A binder for this site on the ParE-like toxin domain-containing protein from Candidatus Uhrbacteria has to cover a few nonpolar side chains while accommodating the charges of both signs that surround them. The surface is largely helical, with a strand and loops alongside, and the binder is an antibody Fv. All structures and outcomes here come from computational prediction, so real binding may differ.

Target sequence: MKIIIASSFDRDYQKLPQELQRVADKQIELLSADLAHPSLRLKKLGGHAHTWEIRISKGYRILIEFEGSTMILYRVGPHNITRRPV

Starting design: VH: EVQLVQSGAEVKKPGATVKISCKVYGYTFTDLHIYWVRQAPGKGLEWMGLIMPGDGDTFYAEKFQGRATMTADTSSDRAYMELSSLRFEDTAVYYCATTSGDKNQAGLQYWGRGTLVTVSS VL: QSVLTQPPSVSGAPGQRVTISCTGSSSNDGLLVMFHWYQQLPGTAPKLLIYDDNKRPSGVPDRFSGSKSGTSASLAITGLQAEDEADYYCQSFDVDTDTMPFGTGTKLTVL

Structure prediction before any mutation:
Amino acid sequence: MKIIIASSFDRDYQKLPQELQRVADKQIELLSADLAHPSLRLKKLGGHAHTWEIRISKGYRILIEFEGSTMILYRVGPHNITRRPV
Amino acid sequence: EVQLVQSGAEVKKPGATVKISCKVYGYTFTDLHIYWVRQAPGKGLEWMGLIMPGDGDTFYAEKFQGRATMTADTSSDRAYMELSSLRFEDTAVYYCATTSGDKNQAGLQYWGRGTLVTVSS
Amino acid sequence: QSVLTQPPSVSGAPGQRVTISCTGSSSNDGLLVMFHWYQQLPGTAPKLLIYDDNKRPSGVPDRFSGSKSGTSASLAITGLQAEDEADYYCQSFDVDTDTMPFGTGTKLTVL
Repeated sequence: MKIIIASSFDRDYQKLPQELQRVADKQIELLSADLAHPSLRLKKLGGHAHTWEIRISKGYRILIEFEGSTMILYRVGPHNITRRPV
Repeated sequence: EVQLVQSGAEVKKPGATVKISCKVYGYTFTDLHIYWVRQAPGKGLEWMGLIMPGDGDTFYAEKFQGRATMTADTSSDRAYMELSSLRFEDTAVYYCATTSGDKNQAGLQYWGRGTLVTVSS
Repeated sequence: QSVLTQPPSVSGAPGQRVTISCTGSSSNDGLLVMFHWYQQLPGTAPKLLIYDDNKRPSGVPDRFSGSKSGTSASLAITGLQAEDEADYYCQSFDVDTDTMPFGTGTKLTVL
């Protein structure tokens, strides 16, 4: 699996506390190695045609779009980022 | 080298509010994250929360949610921690702390000297 | 909030090696990611010894080392010296609560 980091993701990431940045890095590494790993809790978002999410922590998520074998990471932040249209 | 200078010791009665300041020197204030940690006499360190002065976002330990308020004044490079409804068990030394300005280092590298808050009737 | 459990005390003679454990109680999803270690001398603010499990800030001697295994971390001190007598705290990030708890603390006594 290839991972592409969108500029919107970079902007979100820089606003995170350092500890959450490091957890995000760990989860991205895991995502590239094993999409099915239970700690990722990968799921497709209801109400969004093409958006998936993985878990970083209780309150934080990464938003993903799949294009073939490529994953595009385009948002990271609080749980409520999943309620906004792409 | 980052330096954190805290406001002086305070004596408060139960039910009162205390507000502690933390002045930051030696780095861009809005690029730092300011952590608040307390230590009751003879006890361990207790993480209270943090503020990110650049956008004002805060994280609180559940125990302090609703009683602690962390703010930042970017015009004076000061962070504040306000604790309301003080109890005797809130008697502690209160520290502000921050990470290094070096993005390749983590952890709380710089600490204030602490502010003793005594709650007594 | 997770509890990071440390032994209340450890001791060693000068020149010896001691270790201090730090054990989280989080689930698999709440695995603690980064362990930091602090030394606190009496009457002073804590001092960072180890960050990101095993890295030393500038000025910390290499006789201090950290390691992590699963949900547990360990601080090792070799060549024990009298000035190492202090309280030691671990800290980590808890993904189940989005908090940064400190461990319960360990008093190190140099005999």

Numbering is sequential along each chain. Binder residues carry the prefix VH or VL, and unprefixed residues belong to the target. Each mutant is made from, and compared with, the reference, which is the best design so far and initially the starting one.

The first mutant combines VH A106P and VL G30E. VH A106, in CDR-H3, only grazes Q18 and R22, and VL G30, in CDR-L1, has no stable contact. The pair is predicted to be advantageous, and both substitutions enter the reference. The proline rests against R22, which VL M34 releases, while the glutamate finds no steady partner. VH K103 gains a hydrogen bond to Y13, packing against R22 and a salt bridge with D25. Proline may restrain CDR-H3 in a useful shape, although neither substitution is tested alone.

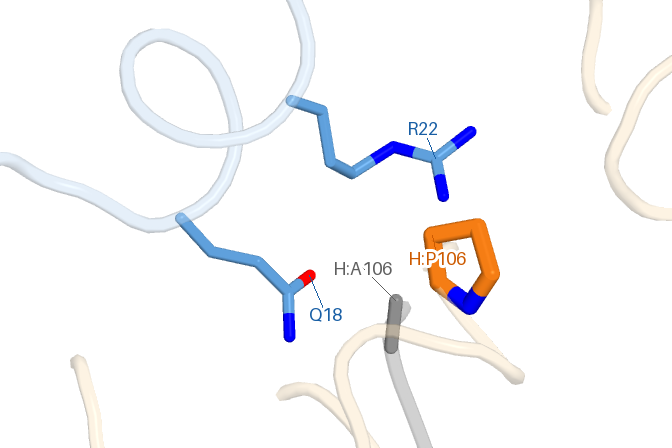
VH A106P beside Q18 and R22, with the old side chain in gray, the new one in orange and target residues in blue. In every panel, a dashed line is a polar contact in that particular model; some don't hold up in repeat predictions, and the text doesn't count them.

VH T58Q and VL D52W replace a CDR-H2 threonine with no lasting contact and a CDR-L2 aspartate that forms a salt bridge with R22. This mutant is predicted to be severely damaging. Tryptophan lies against R22 without pairing its charge, VH K103 loses hold of that arginine, and VL K68 approaches the similarly charged K26. The missing salt bridge is a plausible cause, though the two substitutions are not separated.

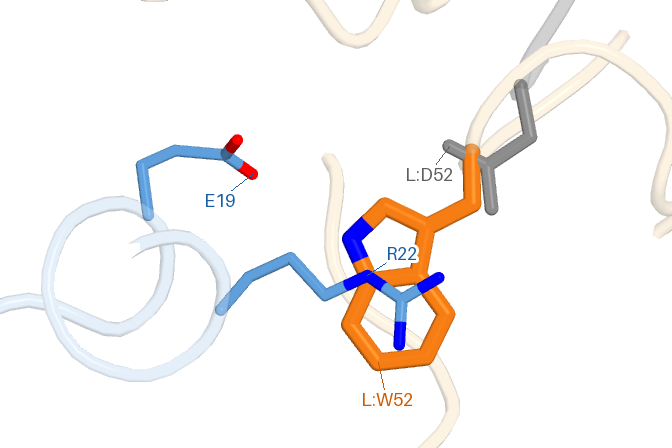
VL D52W with target residues E19 and R22.

In CDR-L1, VL M34F alters a methionine that lies against K26. The substitution is predicted to be damaging. The ring contacts R22 and V23 instead, while VL L32 leaves V23 and Q27, and VL D29 loses its hydrogen bond to S39. A rigid, bulky side chain probably displaces the rest of the loop.

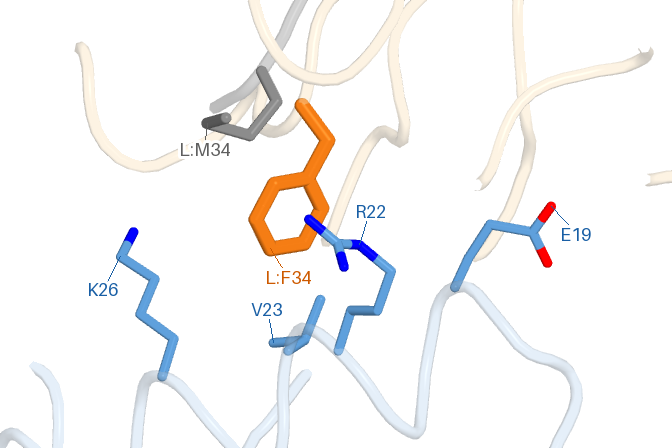
VL M34F among E19, R22, V23 and K26.

VL F93R exchanges the CDR-L3 phenylalanine that covers E19, L20 and V23. The predicted effect is severely damaging. The Fv can no longer be placed reliably, so no new contacts can be assigned. Burying a charge against leucine and valine likely costs more than the nearby E19 can repay.

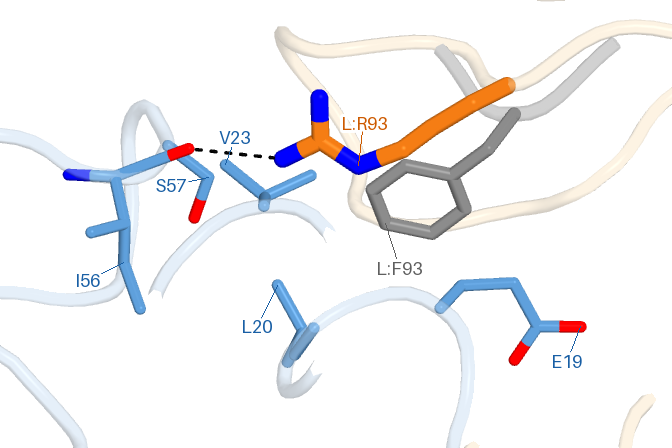
VL F93R with E19, L20, V23, I56 and S57.

VL D52E lengthens the acidic partner of R22 by one methylene group. It is predicted to be damaging. Glutamate still touches R22 but forms no salt bridge, and VH K103 loses its bond to Y13 and its packing against R22. The ion pair appears to depend on side-chain length as well as charge.

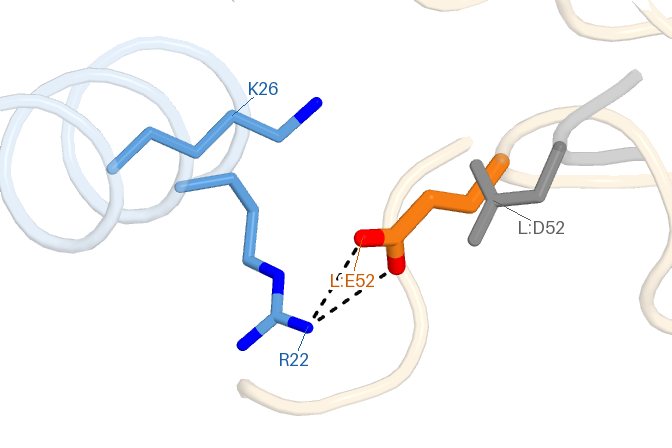
VL D52E near R22 and K26.

VH D102L is paired with VL L31A. The CDR-H3 aspartate brushes Q18, and the CDR-L1 leucine rests on the target's L30. Together they are predicted to be tolerated, with little net change, and the reference is kept. The new leucine still only brushes Q18, and the alanine lightly contacts K26. VH N104 gains contacts with Q21 and R22, which may offset losses such as the hydrogen bond from VH Y35 to E19.

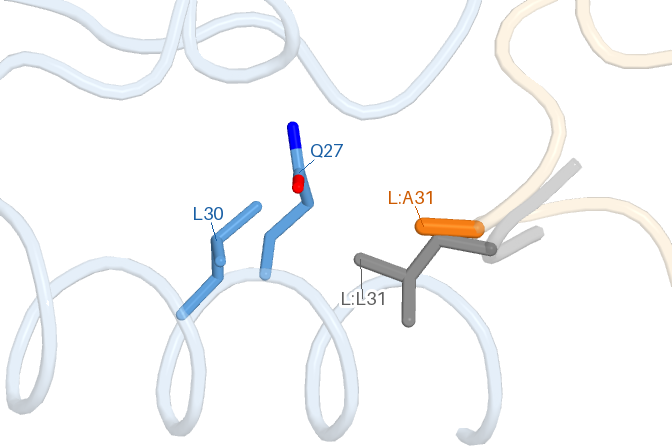
VL L31A with the target's Q27 and L30.

VL T97F changes a CDR-L3 threonine in marginal contact with K58. The prediction is that it is damaging. Phenylalanine engages K58 no more closely, and VH K103 stops packing against R22. The ring may be left exposed without benefit, but the local contacts explain little.

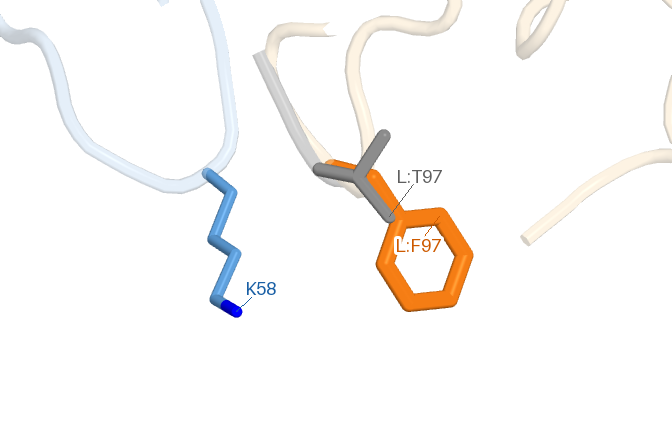
VL T97F next to K58.

VH P106D and VL L32F replace the proline on R22 and a CDR-L1 leucine that spans V23, K26 and Q27. This combination is predicted to be severely damaging. The aspartate forms a salt bridge with R22 and a hydrogen bond to Q18, yet the phenylalanine has no stable contact, and VH K103 loses interactions with Y13, R22 and D25. New polar bonds seem unable to make up for disruption in both loops, and either substitution could be responsible.

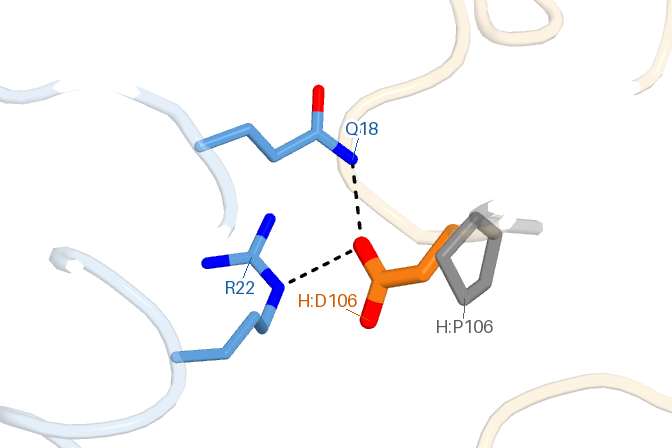
VH P106D with Q18 and R22.

VL D29E extends the CDR-L1 aspartate that hydrogen-bonds to S39. The longer acid is predicted to be damaging. It makes no steady contact, and although VL E30 now touches S39, VL L32 leaves V23 and VH K103 loses its bond to Y13. Aspartate's shorter reach probably suits this loop arrangement better.

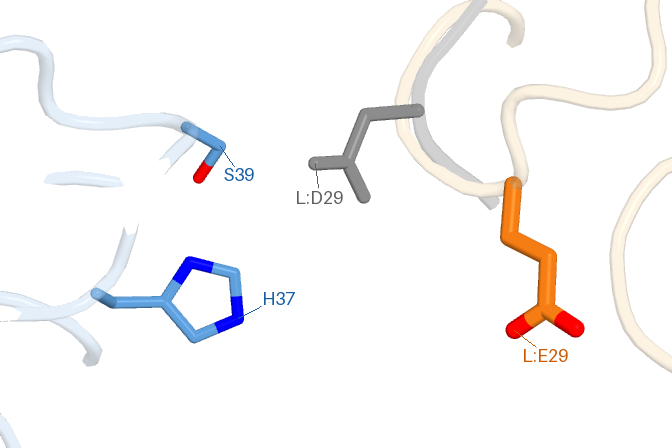
VL D29E near H37 and S39.

VL V95L changes a CDR-L3 valine that sits against V23 and S57 and makes backbone hydrogen bonds with R55 and K58. The substitution is predicted to be advantageous and joins VH A106P and VL G30E in the reference. Leucine keeps the packing and the main-chain pairing with K58, while the bond to R55 disappears, as does one from VL D98 to the G59 backbone. The contacts alone do not explain the gain, though leucine may fill the space beside V23 more completely.

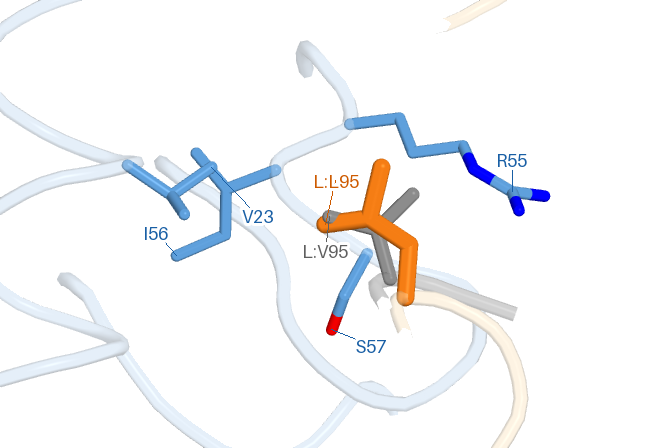
VL V95L with V23, R55, I56 and S57.

VH P106S and VL D52E alter two neighbors of R22, the proline that lies against it and the aspartate that pairs with its charge. The mutant is predicted to be damaging. Serine only skims Q18, E19 and R22, glutamate again fails to form the salt bridge, and VH K103 loses interactions with Y13, R22 and D25. Because VL D52E is unfavorable alone in the earlier reference, the serine's share is uncertain.

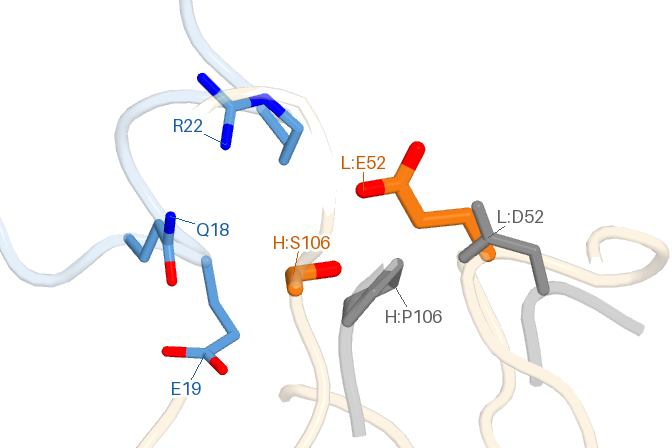
VH P106S and VL D52E around Q18, E19 and R22.

Within CDR-L3, VL F93Y and VL M100Y replace the phenylalanine over E19, L20 and V23 and a methionine touching E19. The two tyrosines are predicted to be damaging. Both contact E19, and VL Y93 keeps L20 but loses V23. Added polarity or crowding may spoil the nonpolar fit, though neither substitution can be singled out.

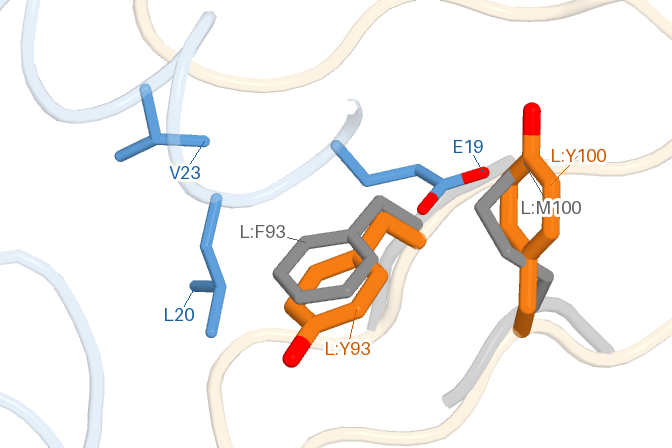
VL F93Y and VL M100Y with E19, L20 and V23.

VL L95T and VL M100L change the leucine against V23 and S57 and the same methionine beside E19. They are predicted to be tolerated, and the reference stands. Both new residues keep their predecessors' partners, and threonine restores the backbone hydrogen bond to R55. Elsewhere, VH L50 reaches P17, VH F59 reaches Y60, and VL D98 regains its bond to G59. These additions may compensate for threonine's smaller nonpolar surface.

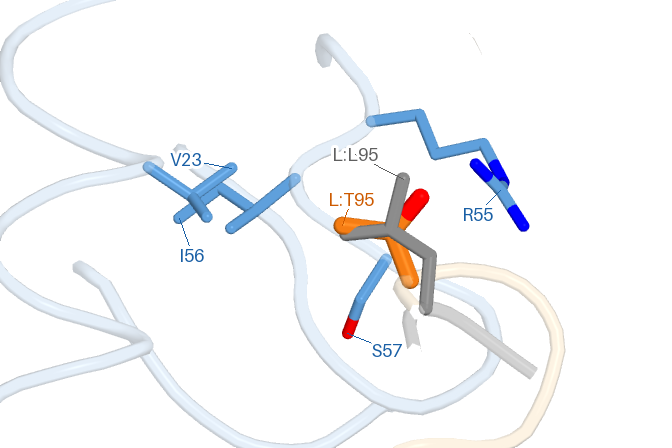
VL L95T beside V23, R55, I56 and S57.

VH H33Y and VH Q105E replace a CDR-H1 histidine resting on P17 and a CDR-H3 glutamine with no stable contact in the reference. The predicted outcome is neutral, so the pair is tolerated but not carried forward. Tyrosine keeps P17, reaches Q18 and hydrogen-bonds to the L16 backbone, while the glutamate stays unengaged. There seems to be room for a larger ring, although the extra contacts bring no net gain in this pairing.

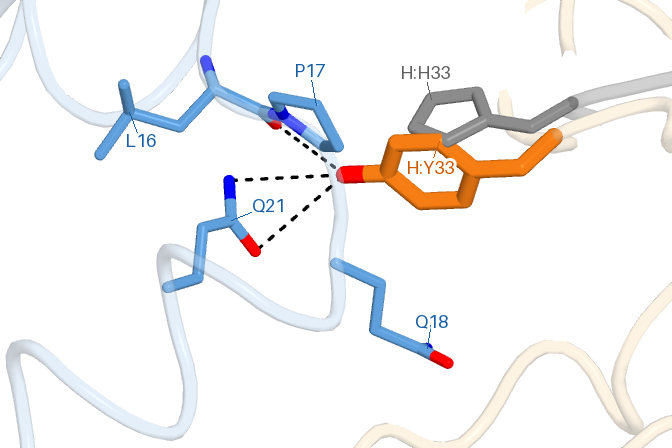
VH H33Y with L16, P17, Q18 and Q21.

VH M52E accompanies VH T99S. The CDR-H2 methionine lies across K15, L16 and P17, whereas the CDR-H3 threonine just reaches Q18. This mutant is predicted to be severely damaging. It yields no dependable binding geometry from which to read contacts. A carboxylate on a largely nonpolar patch is the likelier cause, but a contribution from the serine cannot be excluded.

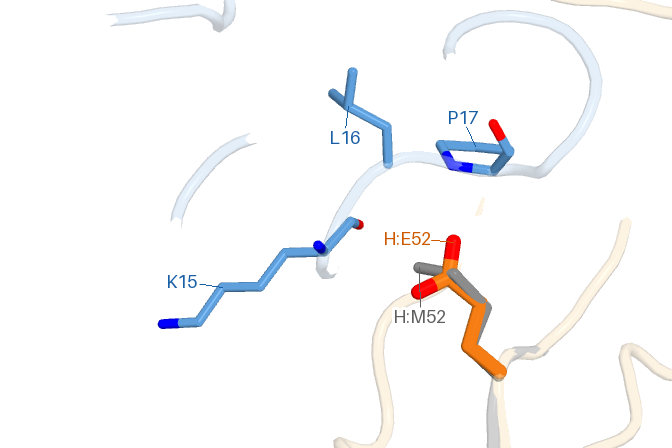
VH M52E, superimposed on the reference pose, with K15, L16 and P17.

VH F59W and VL L95I alter a CDR-H2 phenylalanine on P17 and the leucine that contacts V23, S57 and the K58 backbone. In combination they are predicted to be damaging. Tryptophan keeps P17 and adds L20, and isoleucine retains all the leucine's partners. The contacts do not account for the result, which could reflect the shape of either side chain.

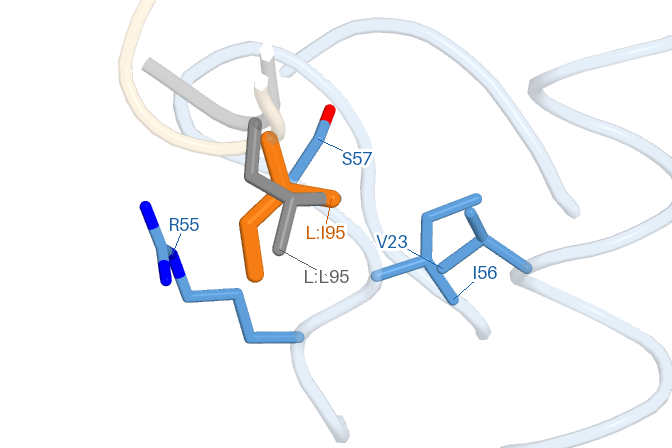
VL L95I among V23, R55, I56 and S57.

The best design overall carries VH A106P, VL G30E and VL V95L. It is predicted to improve on the starting design, and its interface is modelled with confidence.

Final design: VH: EVQLVQSGAEVKKPGATVKISCKVYGYTFTDLHIYWVRQAPGKGLEWMGLIMPGDGDTFYAEKFQGRATMTADTSSDRAYMELSSLRFEDTAVYYCATTSGDKNQPGLQYWGRGTLVTVSS VL: QSVLTQPPSVSGAPGQRVTISCTGSSSNDELLVMFHWYQQLPGTAPKLLIYDDNKRPSGVPDRFSGSKSGTSASLAITGLQAEDEADYYCQSFDLDTDTMPFGTGTKLTVL

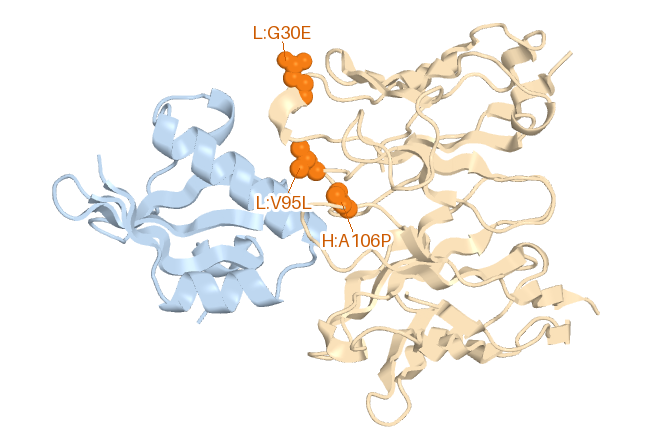
The whole final complex, with the target in pale blue, the binder in pale orange and side chains that differ from the start as orange spheres.

The predictions favor a binder that covers P17, L20 and V23 with uncharged, mostly nonpolar side chains. VH M52 and the rings of VH H33 and VH F59 surround P17, VL F93 covers L20 and V23, and VL L32 spans V23, K26 and Q27. At VL position 95, leucine is preferred to valine, threonine is tolerated alongside VL M100L, and every residue tried keeps the main-chain bond with K58.

Around this core, the predictions favor closely fitted polar partners. R22 is best met by aspartate at VL position 52, with VH P106 alongside and VH K103 reaching Y13 and D25. VH Y35 hydrogen-bonds to E19, VL D96 pairs with R55, and VL D98 bonds to S57. The predictions argue against charge at VL F93 and probably at VH M52, against lengthening VL D29 or VL D52 to glutamate, and against phenylalanine in place of VL M34 or VL T97. They also disfavor new contacts that come at the expense of those made by VH K103 or VL L32.